# Reading a Binding Site Through Its Mutants: an Antibody Fv on a Helical Target

The surface to be covered is mostly helical. One helix offers a mixed face of proline, alanine, phenylalanine and polar residues. A second ends in a short glycine-phenylalanine loop, and a stretch of the C-terminal helix lies beside that loop. The target is a Bacillales protein annotated as "Bacteriocin-protection, YdeI or OmpD-Associated", and the sequence used may be only one domain of it.

Target sequence: MKFSRMVKLDDIYIIVGLKQQTVRKKSTASSQRVKDYIDDIPKIEEDLADVPKELAFYQSLTSGYKKDWARYVYSAKQEATREKRRQEMKEILSLGFKTKELYRQGK

The binder is an antibody Fv, a VH paired with a VL. Residues are numbered sequentially along each chain, not by an antibody numbering scheme.

Starting binder, VH and VL: VH: QVQLQQSGPGLVKPSQTLSLTCAISGDSINGGYKLWNWIRQSPSRGLEWLGRIYYSRIWYNDYALSVKSRITINPDTSKNQFSLQLNSVTPEDTAVYYCARPGGVNGSLFGIWGQGTLVTVSS VL: DIQMTQSPSSLSASVGDRVTITCRASQTIRLALAWYQQKPGKAPKLLIYAASNLQSGVPSRFSGSGSGTDFTLTISSLQPEDFATYYCQQYRSLDTFGQGTKVEIK

The predicted pose of the binder on its target:
């Protein structure tokens, strides 16, 4: 578990570590990156097109959970890493978990 | 407090169609994504998942291979219900039939069940 | 279609015993396995999901393990309320159940 705790702000989950808020400021950029990943939600939906049950589950998630998945996949710069994360997302959704953190907590 | 209430006849003659309905209260069939399932249980076959429907822009279905040629599951959004039709039944279709949807933290499993309906297929 | 085989079909045990039930899939289901408890006249109750995750409200004496094709449900110290039939279920590809394991009082 990399996160100290989760803080809900509007429909966005923000994870706050003991040292951070460090991220915050540049982090204005960081906040805007979270917002920018809203535009990657349609890309996640296209990534799930071959797994319609998992797509339907994804579409049922809150805006915050949808954005967390979009951030997880599309924050990676390299396509190889993005593809690894897409496959991981498909597996975790197929098991019925809403987030990677819930999956990690249950293993 | 989501509840699933089943209804339908308990006796069906061979070769006829078994028809059951599951009425939903405390939730809406199209108010958010859920898997709406039918499952049956008999002494000889145990628990058998028969199929499901779910909505994502359109209605999808998944049917168990063993019944795929005979089964239909339909939503009725105006009545907040979904149905099971199983054609050409034989005595091997005698079972307690359940409707079910996900409950708890997992979105793929059967956490909420209807009360069960015994359907006997007999002359 | 993925076949699920449970073992044993039935067992007799005393209160306090450690009980182990196994479930085998005909092909890999990775972690997509659930365990249910069913008492007579009732619908099944979900105990464990994703092979090892306890459903809320399930006592900690229940545990699950395994991945791939071989899975185990363990009850560390059997209680009177645990006499029931237990089912595994795969949910990797469609859904199929094992045939059940009846746990009876010795």
């Amino acid at each position: 578990m990399k996160f100290s705790r989760m803080v809900k702000l509007d429909d966005i989950y923000i994870i706050v570590g003991l040292k951070q808020q460090t991220v915050r400021k540049k982090s204005t950029a960081s906040s805007q990156r979270v917002k920018d990943y809203i535009d990657d939600i349609p890309k996640i939906e296209e990534d799930l097109a071959d797994v319609p049950k998992e797509l339907a589950f994804y579409q049922s998630l809150t805006s915050g959970y949808k954005k967390d998945w979009a951030r997880y996949v599309y924050s990676a710069k390299q396509e190889a890493t993005r593809e690894k994360r897409r496959q991981e997302m498909k597996e975790i959704l197929s098991l019925g978990f809403k987030t990677k953190e819930l999956y990690r907590q249950g293993k | 407090q989501v509840q699933l209430q089943q209804s339908g006849p308990g006796l069906v003659k061979p070769s006829q169609t078994l028809s059951l309905t599951c009425a939903i209260s405390g939730d809406s069939i199209n108010g958010g994504y859920k898997l709406w399932n039918w499952i049956r249980q008999s002494p000889s076959r145990g628990l058998e998942w028969l199929g499901r429907i779910y909505y994502s822009r359109i209605w999808y279905n998944d049917y168990a291979l063993s019944v795929k040629s005979r089964i239909t599951i339909n939503p009725d959004t105006s009545k907040n219900q979904f149905s099971l039709q199983l054609n050409s039944v034989t005595p091997e279709d005698t079972a307690v039939y359940y409707c079910a949807r996900p409950g708890g933290v997992n979105g793929s499993l059967f956490g909420i069940w209807g009360q069960g309906t015994l359907v006997t297929v007999s002359s | 279609d993925i076949q699920m085989t449970q073992s044993p079909s039935s067992l007799s045990a005393s209160v306090g015993d450690r009980v182990t039930i196994t479930c085998r899939a005909s092909q890999t289901i990775r972690l997509a396995l659930a365990w249910y408890q069913q008492k007579p006249g009732k619908a099944p109750k979900l105990l464990i999901y994703a092979a090892s995750n306890l459903q809320s409200g399930v006592p900690s004496r229940f545990s699950g393990s395994g991945s791939g094709t071989d899975f185990t449900l363990t009850i560390s110290s059997l209680q009177p309320e645990d006499f029931a039939t237990y089912y595994c279920q795969q949910y990797r590809s469609l859904d199929t159940f094992g045939q059940g394991t009846k746990v009876e009082i010795k």

In the starting model, VH covers the first helix. Tyr33 rests on the target's Ala56 and Ser60, Tyr54 on Pro52 and Lys53, and Tyr60 on Pro52. Ser56 touches Ala56 and hydrogen-bonds to Gln59, while Arg57 forms a salt bridge with Glu45. VL covers the second helix and the loop. Its Arg30 and Arg92 pair with the target's Glu91, its Tyr91 meets Leu95, and Tyr49, Ala50 and Asn53 surround Phe97. VH Asn106, in CDR-H3, reaches the backbone of Leu95 between the two halves.

Both the structures and the binding outcomes below are computed; nothing here has been measured in the laboratory. Each mutant is compared with the running best, which changes only when a mutant is predicted to beat it.

## 1. VH V105E

Binding with V105E improves, by prediction, and the mutant becomes the running best. Position 105 is in CDR-H3, where Val105 only grazes the target's Gly96 and Lys98. Glu105 makes the same light contacts, but now brings a negative charge near a lysine, which may be what helps. The evidence is not clean, because the whole pose shifts. VH Arg52 now touches Lys53 and VL Leu31 touches Tyr103, while VL Asn53 loses its hydrogen bond to the backbone of Gly106.

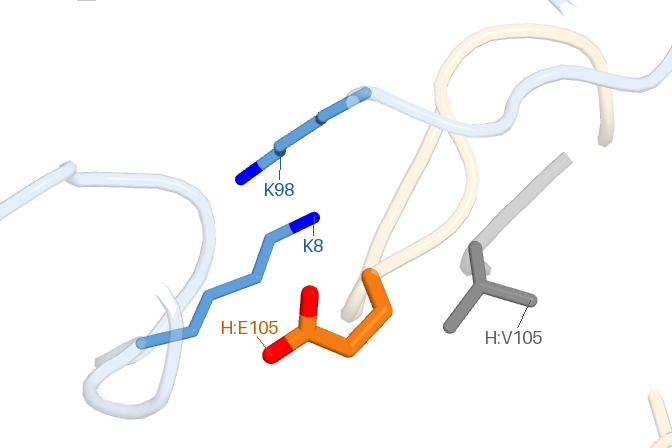
Close-up of VH V105E, with the old side chain in gray, the new one in orange and the target's Lys8 and Lys98 in blue. Only one of the repeated predictions is pictured each time, with dashes for its possible hydrogen bonds; the text follows the consensus of the predictions, so the two can differ.

## 2. VH P102R

Binding to the target under P102R is predicted to be severely impaired, so the V105E mutant remains the running best. Pro102 sits in CDR-H3 and has no steady contact with the target, so no direct interaction is there to lose. With Arg102 the model does not settle on a trustworthy arrangement of the complex. The contacts therefore cannot explain the result. One possibility is that a long, charged side chain is poorly tolerated where a compact proline stood.

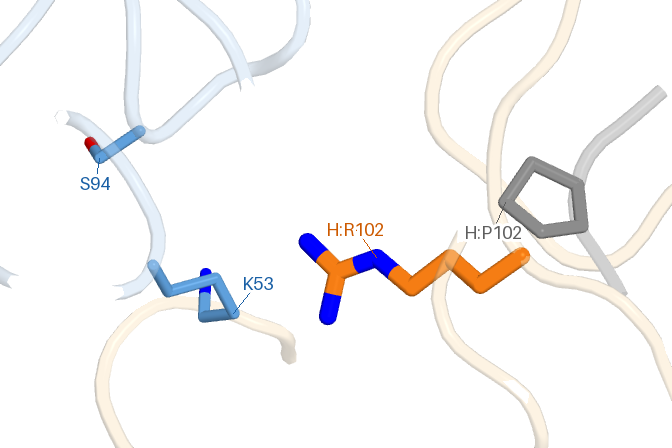
Close-up of VH P102R, with the variant laid onto the earlier design's pose and the target's Lys53 and Ser94 drawn.

## 3. VH E105L

As for E105L, the binder ends up binding worse in the prediction, and Glu105 stays. This edit returns to the position changed in the first trial and replaces the acid with a greasy side chain. Leu105 still only brushes Gly96 and Lys98, so the local contacts look nearly unchanged. What disappears is the negative charge near Lys98, and that loss is a plausible reason for the decline. The pose also moves, and VH Arg52 no longer touches the target's Lys53.

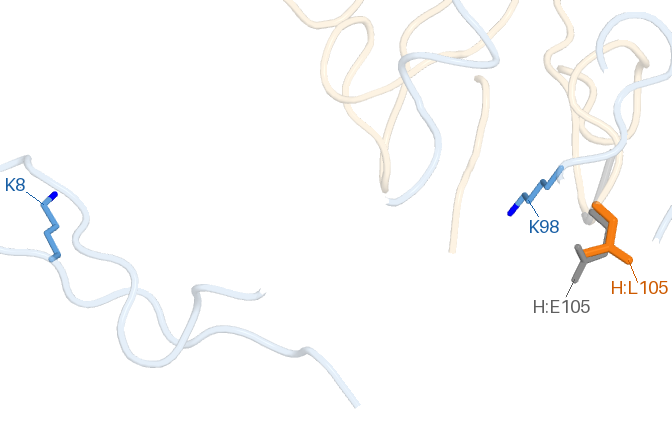
Close-up of VH E105L, with the target's Lys8 and Lys98 drawn.

## 4. VL Y91M

Binding with Y91M worsens greatly, according to the model, and the edit is not carried forward. In the running best, Tyr91 of CDR-L3 does two jobs at the target's Leu95: its ring rests on the leucine, and its side chain hydrogen-bonds to the leucine's backbone. Met91 keeps only faint contact with Ser94 and Leu95. Methionine is hydrophobic but has no hydroxyl, so the loss of the hydrogen bond probably contributes. Neighbors suffer too, as the pose shifts: VL Leu31 leaves Leu95 and VL Asn53 leaves Phe97.

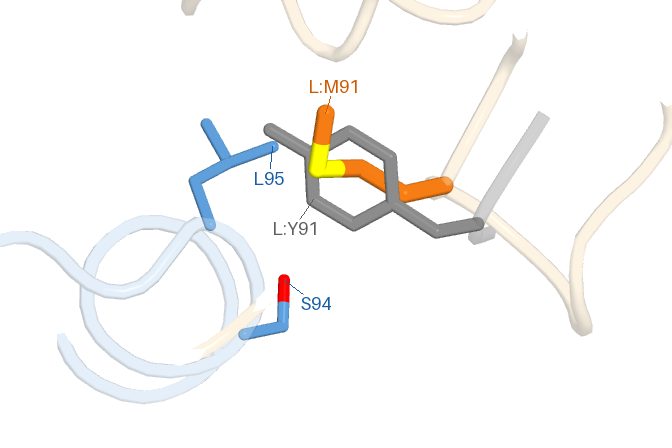
Close-up of VL Y91M, with the target's Ser94 and Leu95 drawn.

## 5. VL Y91L

Binding to the target under Y91L is, by prediction, badly impaired, and Tyr91 is retained. The comparison with methionine is useful, because Leu91 does keep its contact with the target's Leu95. The hydrogen bond to that residue's backbone is still lost, which suggests that greasy contact alone is not enough here. The pose shifts toward the C-terminal helix, where VL Tyr49 gains contact with Gly106 and a hydrogen bond to its backbone, and VL Ala50 reaches Tyr103. On the VH side, Tyr33 leaves Ser60, Ser56 loses its bond to Gln59, and Tyr60 leaves Pro52.

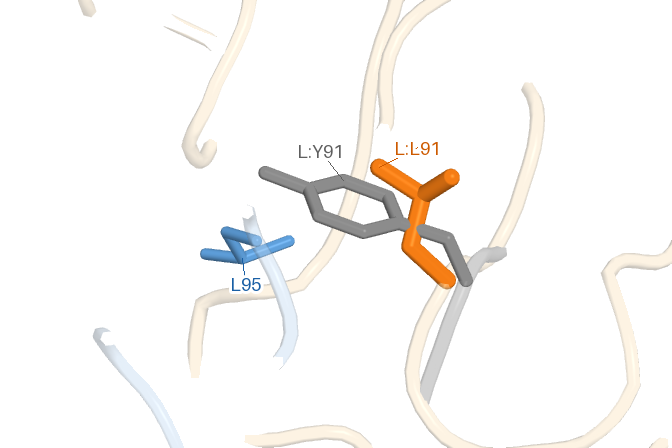
Close-up of VL Y91L, with the old binder laid onto the new pose and the target's Leu95 drawn.

## 6. VH S56E

As for S56E, the binder is predicted to end up binding worse, and the running best is unchanged. Ser56 in CDR-H2 is small and polar; it touches the target's Ala56 and hydrogen-bonds to Gln59. Glu56 loses both interactions and lies against Leu55 instead, in a shifted pose. A likely reason is that the longer, charged side chain cannot take the serine's place against this part of the helix.

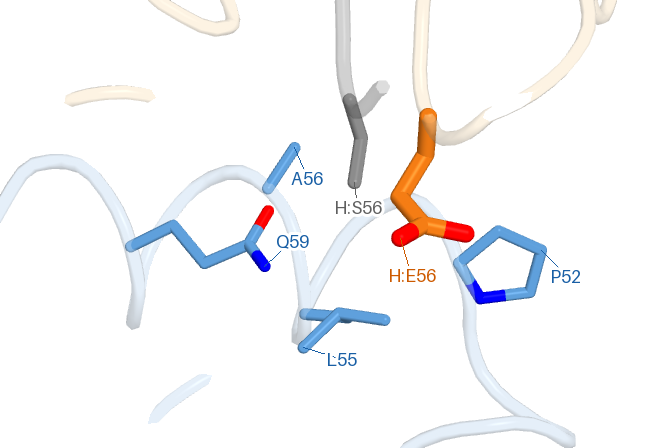
Close-up of VH S56E, with the target's Pro52, Leu55, Ala56 and Gln59 drawn.

## 7. VH I112L

Binding with I112L holds in the prediction, at about the level of the running best, which is kept. Ile112 lies in CDR-H3 but has no steady contact with the target, and neither does Leu112. The two side chains are similar in size and equally hydrophobic, so a quiet result is unsurprising. It shows that belonging to a CDR does not by itself make a residue part of the interface.

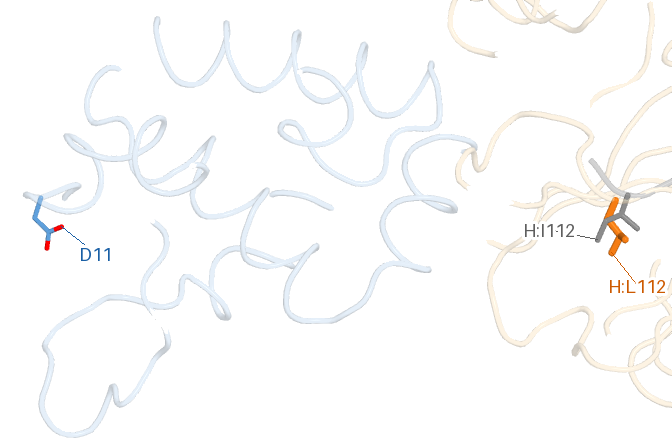
Close-up of VH I112L, with the target's Asp11 drawn.

## 8. VL N53S

Binding to the target under N53S is preserved, as far as the model can tell, and Asn53 stays in the running best. This CDR-L2 residue touches the target's Phe97 and Gly106. Ser53 touches the same two residues and adds a side-chain hydrogen bond to the backbone of Gly106, although the pose shifts somewhat. Both side chains are small and polar, which may be why they are interchangeable here. The extra hydrogen bond brings no visible gain.

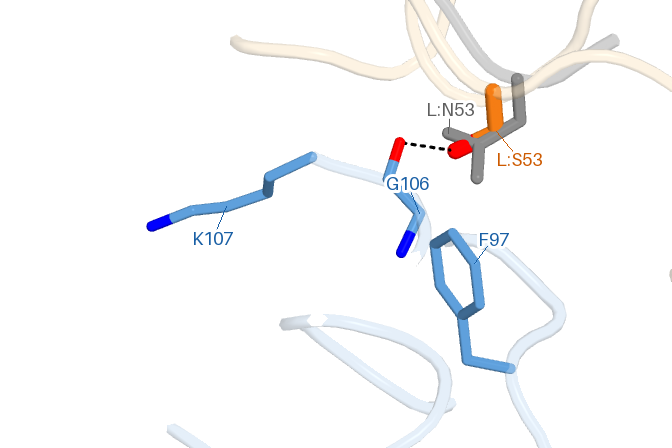
Close-up of VL N53S, with the target's Phe97, Gly106 and Lys107 drawn.

## 9. VH Y33L

As for Y33L, the binder ends up binding worse, again by prediction, and Tyr33 is kept. In the running best this CDR-H1 tyrosine spreads over the target's Ala56, Phe57 and Ser60. Leu33 touches only Gln59. The smaller side chain lacks an aromatic ring and probably covers the helix less well. The damage extends further as the pose shifts: VH Ser56 loses both Ala56 and its hydrogen bond to Gln59, and VL Leu31 leaves Tyr103.

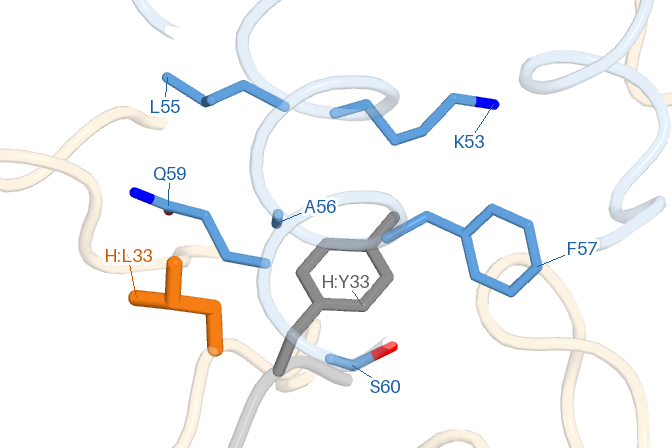
Close-up of VH Y33L, with the target's Ala56, Phe57, Gln59 and Ser60 among the residues drawn.

## 10. VL Y91D

Binding with Y91D worsens, and the predicted loss is large, so the edit is dropped. This is a third replacement for the CDR-L3 tyrosine, now with a small, negatively charged side chain. Asp91 has only marginal contact with the target's Ser94; both the packing against Leu95 and the hydrogen bond to its backbone are gone. Aspartate lacks the tyrosine's broad ring, a likely part of the problem. In the shifted pose, VL Arg92 also loses its salt bridge with the target's Glu91.

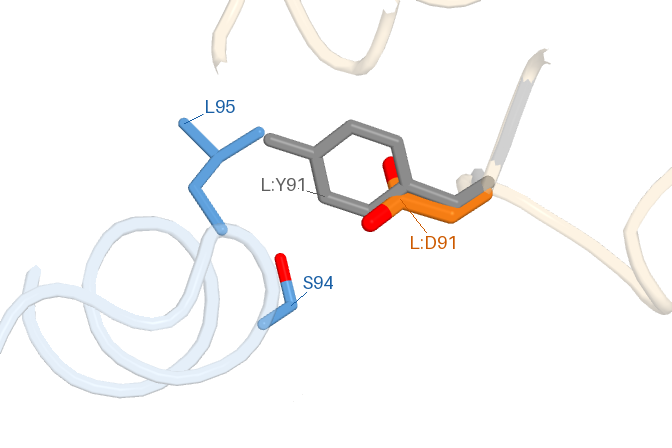
Close-up of VL Y91D, with the target's Ser94 and Leu95 drawn.

## 11. VH S108F

Binding to the target under S108F is improved in the prediction, and the mutant carrying V105E and S108F becomes the running best. Ser108, in CDR-H3, has only light contact with the target's Leu93, Ser94, Leu95 and Gly96. Phe108 presses firmly against all four and also reaches Lys53, Glu54 and Phe57, so it touches both helices. A large aromatic side chain probably fills space that serine leaves open. Nearby, VH Ser56 gains a hydrogen bond to the backbone of Pro52 and VH Arg57 pairs with Glu46, while VL Leu31 gives up Tyr103.

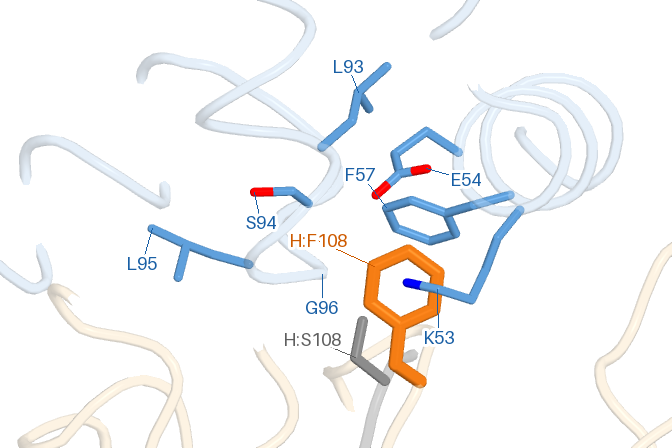
Close-up of VH S108F, with the target's Lys53, Glu54, Phe57, Leu93, Ser94, Leu95 and Gly96 drawn.

## 12. VH G104K

As for G104K, the binder ends up binding about as well as before, by the model's estimate, and Gly104 remains. This CDR-H3 glycine lies at the edge of the contact, just touching the target's Lys98. Lys104 forms a hydrogen bond to Lys98, but through its own backbone, not its new side chain. Meanwhile, the backbone-to-backbone hydrogen bond between VH Gly107 and the target's Gly96 is lost. One bond gained and one lost would fit the flat result.

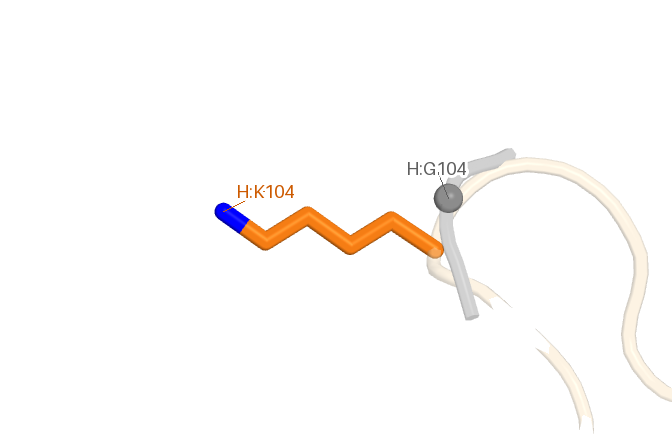
Close-up of VH G104K, with no target residue close enough to be drawn.

## 13. VL S52A

Binding with S52A holds, in the prediction, and the running best stays as it was. In CDR-L2, the side chain of Ser52 hydrogen-bonds to the backbone of the target's Gly106. Ala52 cannot make that bond and has no steady contact of its own. VH Ser56 also loses its hydrogen bond to the backbone of Pro52. That neither loss registers suggests these polar contacts add little to the predicted binding.

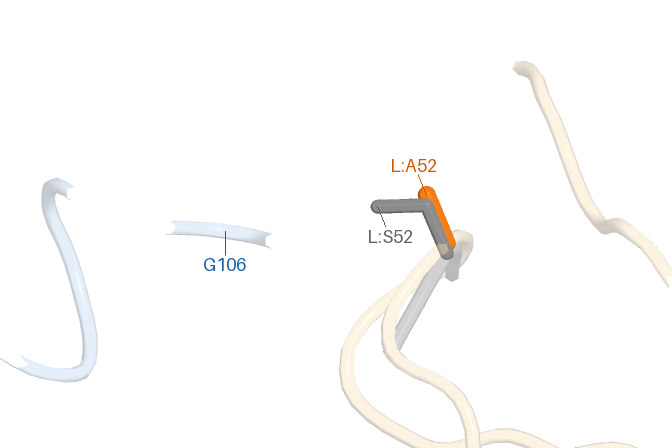
Close-up of VL S52A, with the target's Gly106 drawn.

## 14. VH Y54Q

Binding to the target under Y54Q is impaired, the model predicts, so Tyr54 stays. This CDR-H2 tyrosine lies across the target's Pro52 and Lys53. Gln54 stays near both but makes only weak contact. It has no aromatic ring to lay against the proline, which is a reasonable explanation for the loss. The pose shifts as well, and two neighboring interactions vanish: the hydrogen bond from VH Ser56 to the backbone of Pro52 and the salt bridge between VH Arg57 and Glu46.

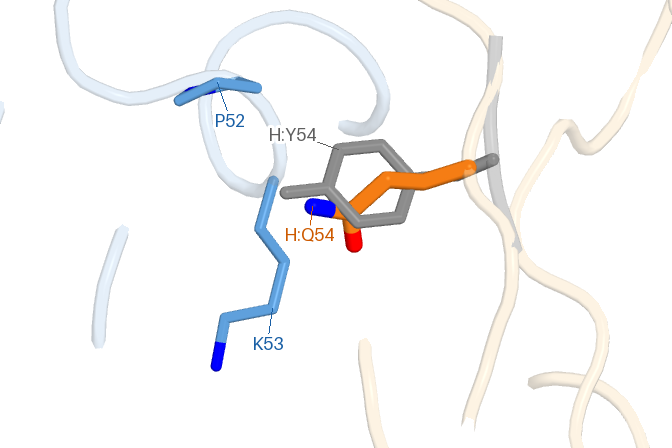
Close-up of VH Y54Q, with the old binder laid onto the new pose and the target's Pro52 and Lys53 drawn.

## 15. VH R57H

As for R57H, the binder is expected to end up binding about as well as before, and Arg57 is retained. In the running best, this CDR-H2 arginine forms a salt bridge with the target's Glu46 and rests on Leu55. His57 has only slight contact with Leu55 and Gln59, and VH Ser56 again loses its bond to the backbone of Pro52. The missing salt bridge costs nothing visible, perhaps because the charge pair contributes little at this position.

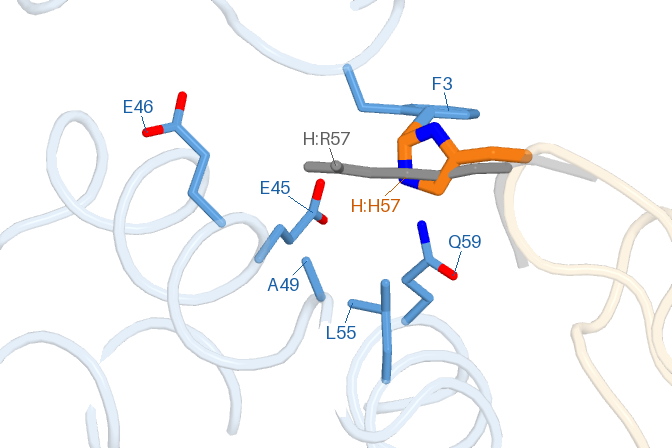
Close-up of VH R57H, with the target's Glu45, Glu46, Leu55 and Gln59 among the residues drawn.

## 16. VH G107H

Binding with G107H improves, on the model's prediction, and the running best now carries V105E, S108F and G107H. Gly107, in CDR-H3, has no side chain and meets the target through a backbone-to-backbone hydrogen bond with Gly96. His107 gives up that bond and rests on the target's Phe57 instead. An aromatic side chain against a phenylalanine is a favorable match and may outweigh what is lost. The neighboring VH Asn106 no longer touches Gly96, though it still hydrogen-bonds to the backbone of Leu95.

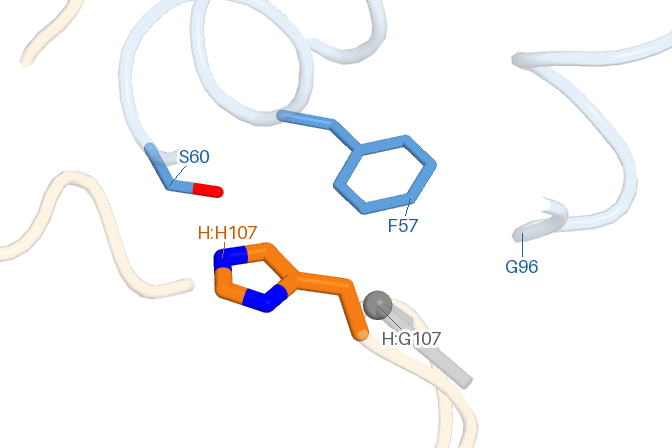
Close-up of VH G107H, with the target's Phe57, Ser60 and Gly96 drawn.

## 17. VH Y54Q

Binding to the target under Y54Q is impaired in this prediction, and the running best keeps Tyr54. The edit is the same as in trial 14, but the background now includes His107. Here Gln54 makes a side-chain hydrogen bond to the backbone of Pro52, yet the tyrosine's contacts with Pro52 and Lys53 are gone. The new polar bond apparently does not make up for the missing aromatic surface. VH Phe108 also loses its contact with the target's Glu54.

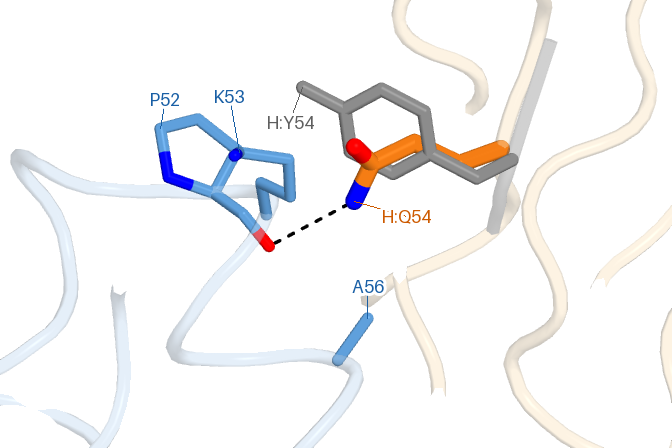
Close-up of VH Y54Q, with the target's Pro52, Lys53 and Ala56 drawn.

## 18. VH S56R

As for S56R, the binder ends up binding worse, by prediction, and Ser56 is kept. In the running best, this serine touches Pro52 and Ala56 and hydrogen-bonds to both Gln59 and the backbone of Pro52. Arg56 covers Leu55, Ala56 and Gln59 but loses both hydrogen bonds and the contact with Pro52. Glutamate also fared worse here, so the sign of the charge is unlikely to be the whole story; a bulky side chain may simply suit the site poorly. The pose shifts too, bringing VH Arg52 against the target's Lys53, where like charges sit close together.

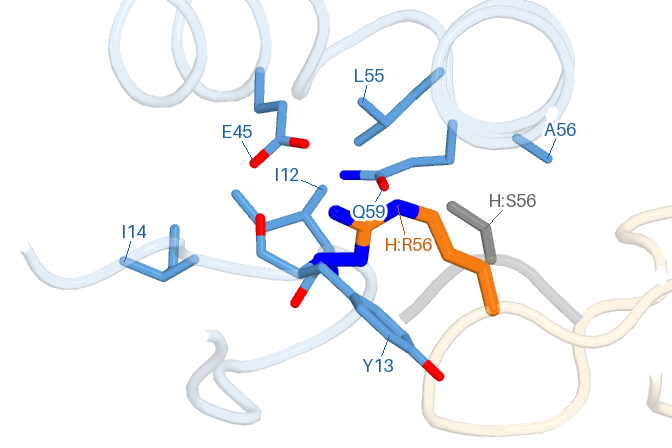
Close-up of VH S56R, with the old binder laid onto the new pose and the target's Leu55, Ala56 and Gln59 among the residues drawn.

## The best design and what this target wants

The overall best is the G107H mutant from trial 16, which carries three VH edits: V105E, G107H and S108F. It is predicted to bind far better than the starting design, and its modelled interface is confident.

Final binder, VH and VL: VH: QVQLQQSGPGLVKPSQTLSLTCAISGDSINGGYKLWNWIRQSPSRGLEWLGRIYYSRIWYNDYALSVKSRITINPDTSKNQFSLQLNSVTPEDTAVYYCARPGGENHFLFGIWGQGTLVTVSS VL: DIQMTQSPSSLSASVGDRVTITCRASQTIRLALAWYQQKPGKAPKLLIYAASNLQSGVPSRFSGSGSGTDFTLTISSLQPEDFATYYCQQYRSLDTFGQGTKVEIK

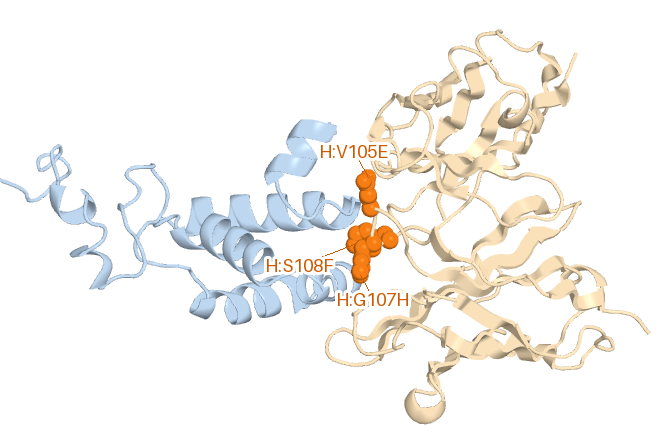
The whole final complex, with the target in pale blue, the binder in pale orange and the side chains that differ from the start as orange spheres.

The predictions favor a binder that places aromatic side chains along the target's first helix and into the space beside the second. VH Tyr33 and Tyr54 are best left as tyrosines: leucine at 33 does worse, and so does glutamine at 54 in two backgrounds. In CDR-H3, phenylalanine at 108 and histidine at 107 are each favored over the smaller residues they replace, and both touch the target's Phe57.

VL position 91 is the most sensitive interface position tested. It seems to want a side chain that can both cover the target's Leu95 and hydrogen-bond to its backbone. Tyrosine does both; methionine, leucine and aspartate all cause large predicted losses.

VH position 56 calls for something small and polar, since glutamate and arginine both do worse. At VH 105, an acid near the target's Lys98 is favored over valine and leucine, although the contacts are slight and the pose moves in both comparisons, so the charge explanation remains tentative.

Other positions are more forgiving. Serine replaces asparagine at VL 53, alanine replaces serine at VL 52, and histidine replaces arginine at VH 57 without a clear change. A hydrogen bond or salt bridge seen in a model is therefore not automatically worth protecting. Finally, arginine at VH 102 is best avoided: that proline has no steady contact with the target, yet replacing it costs the model its confident arrangement of the complex.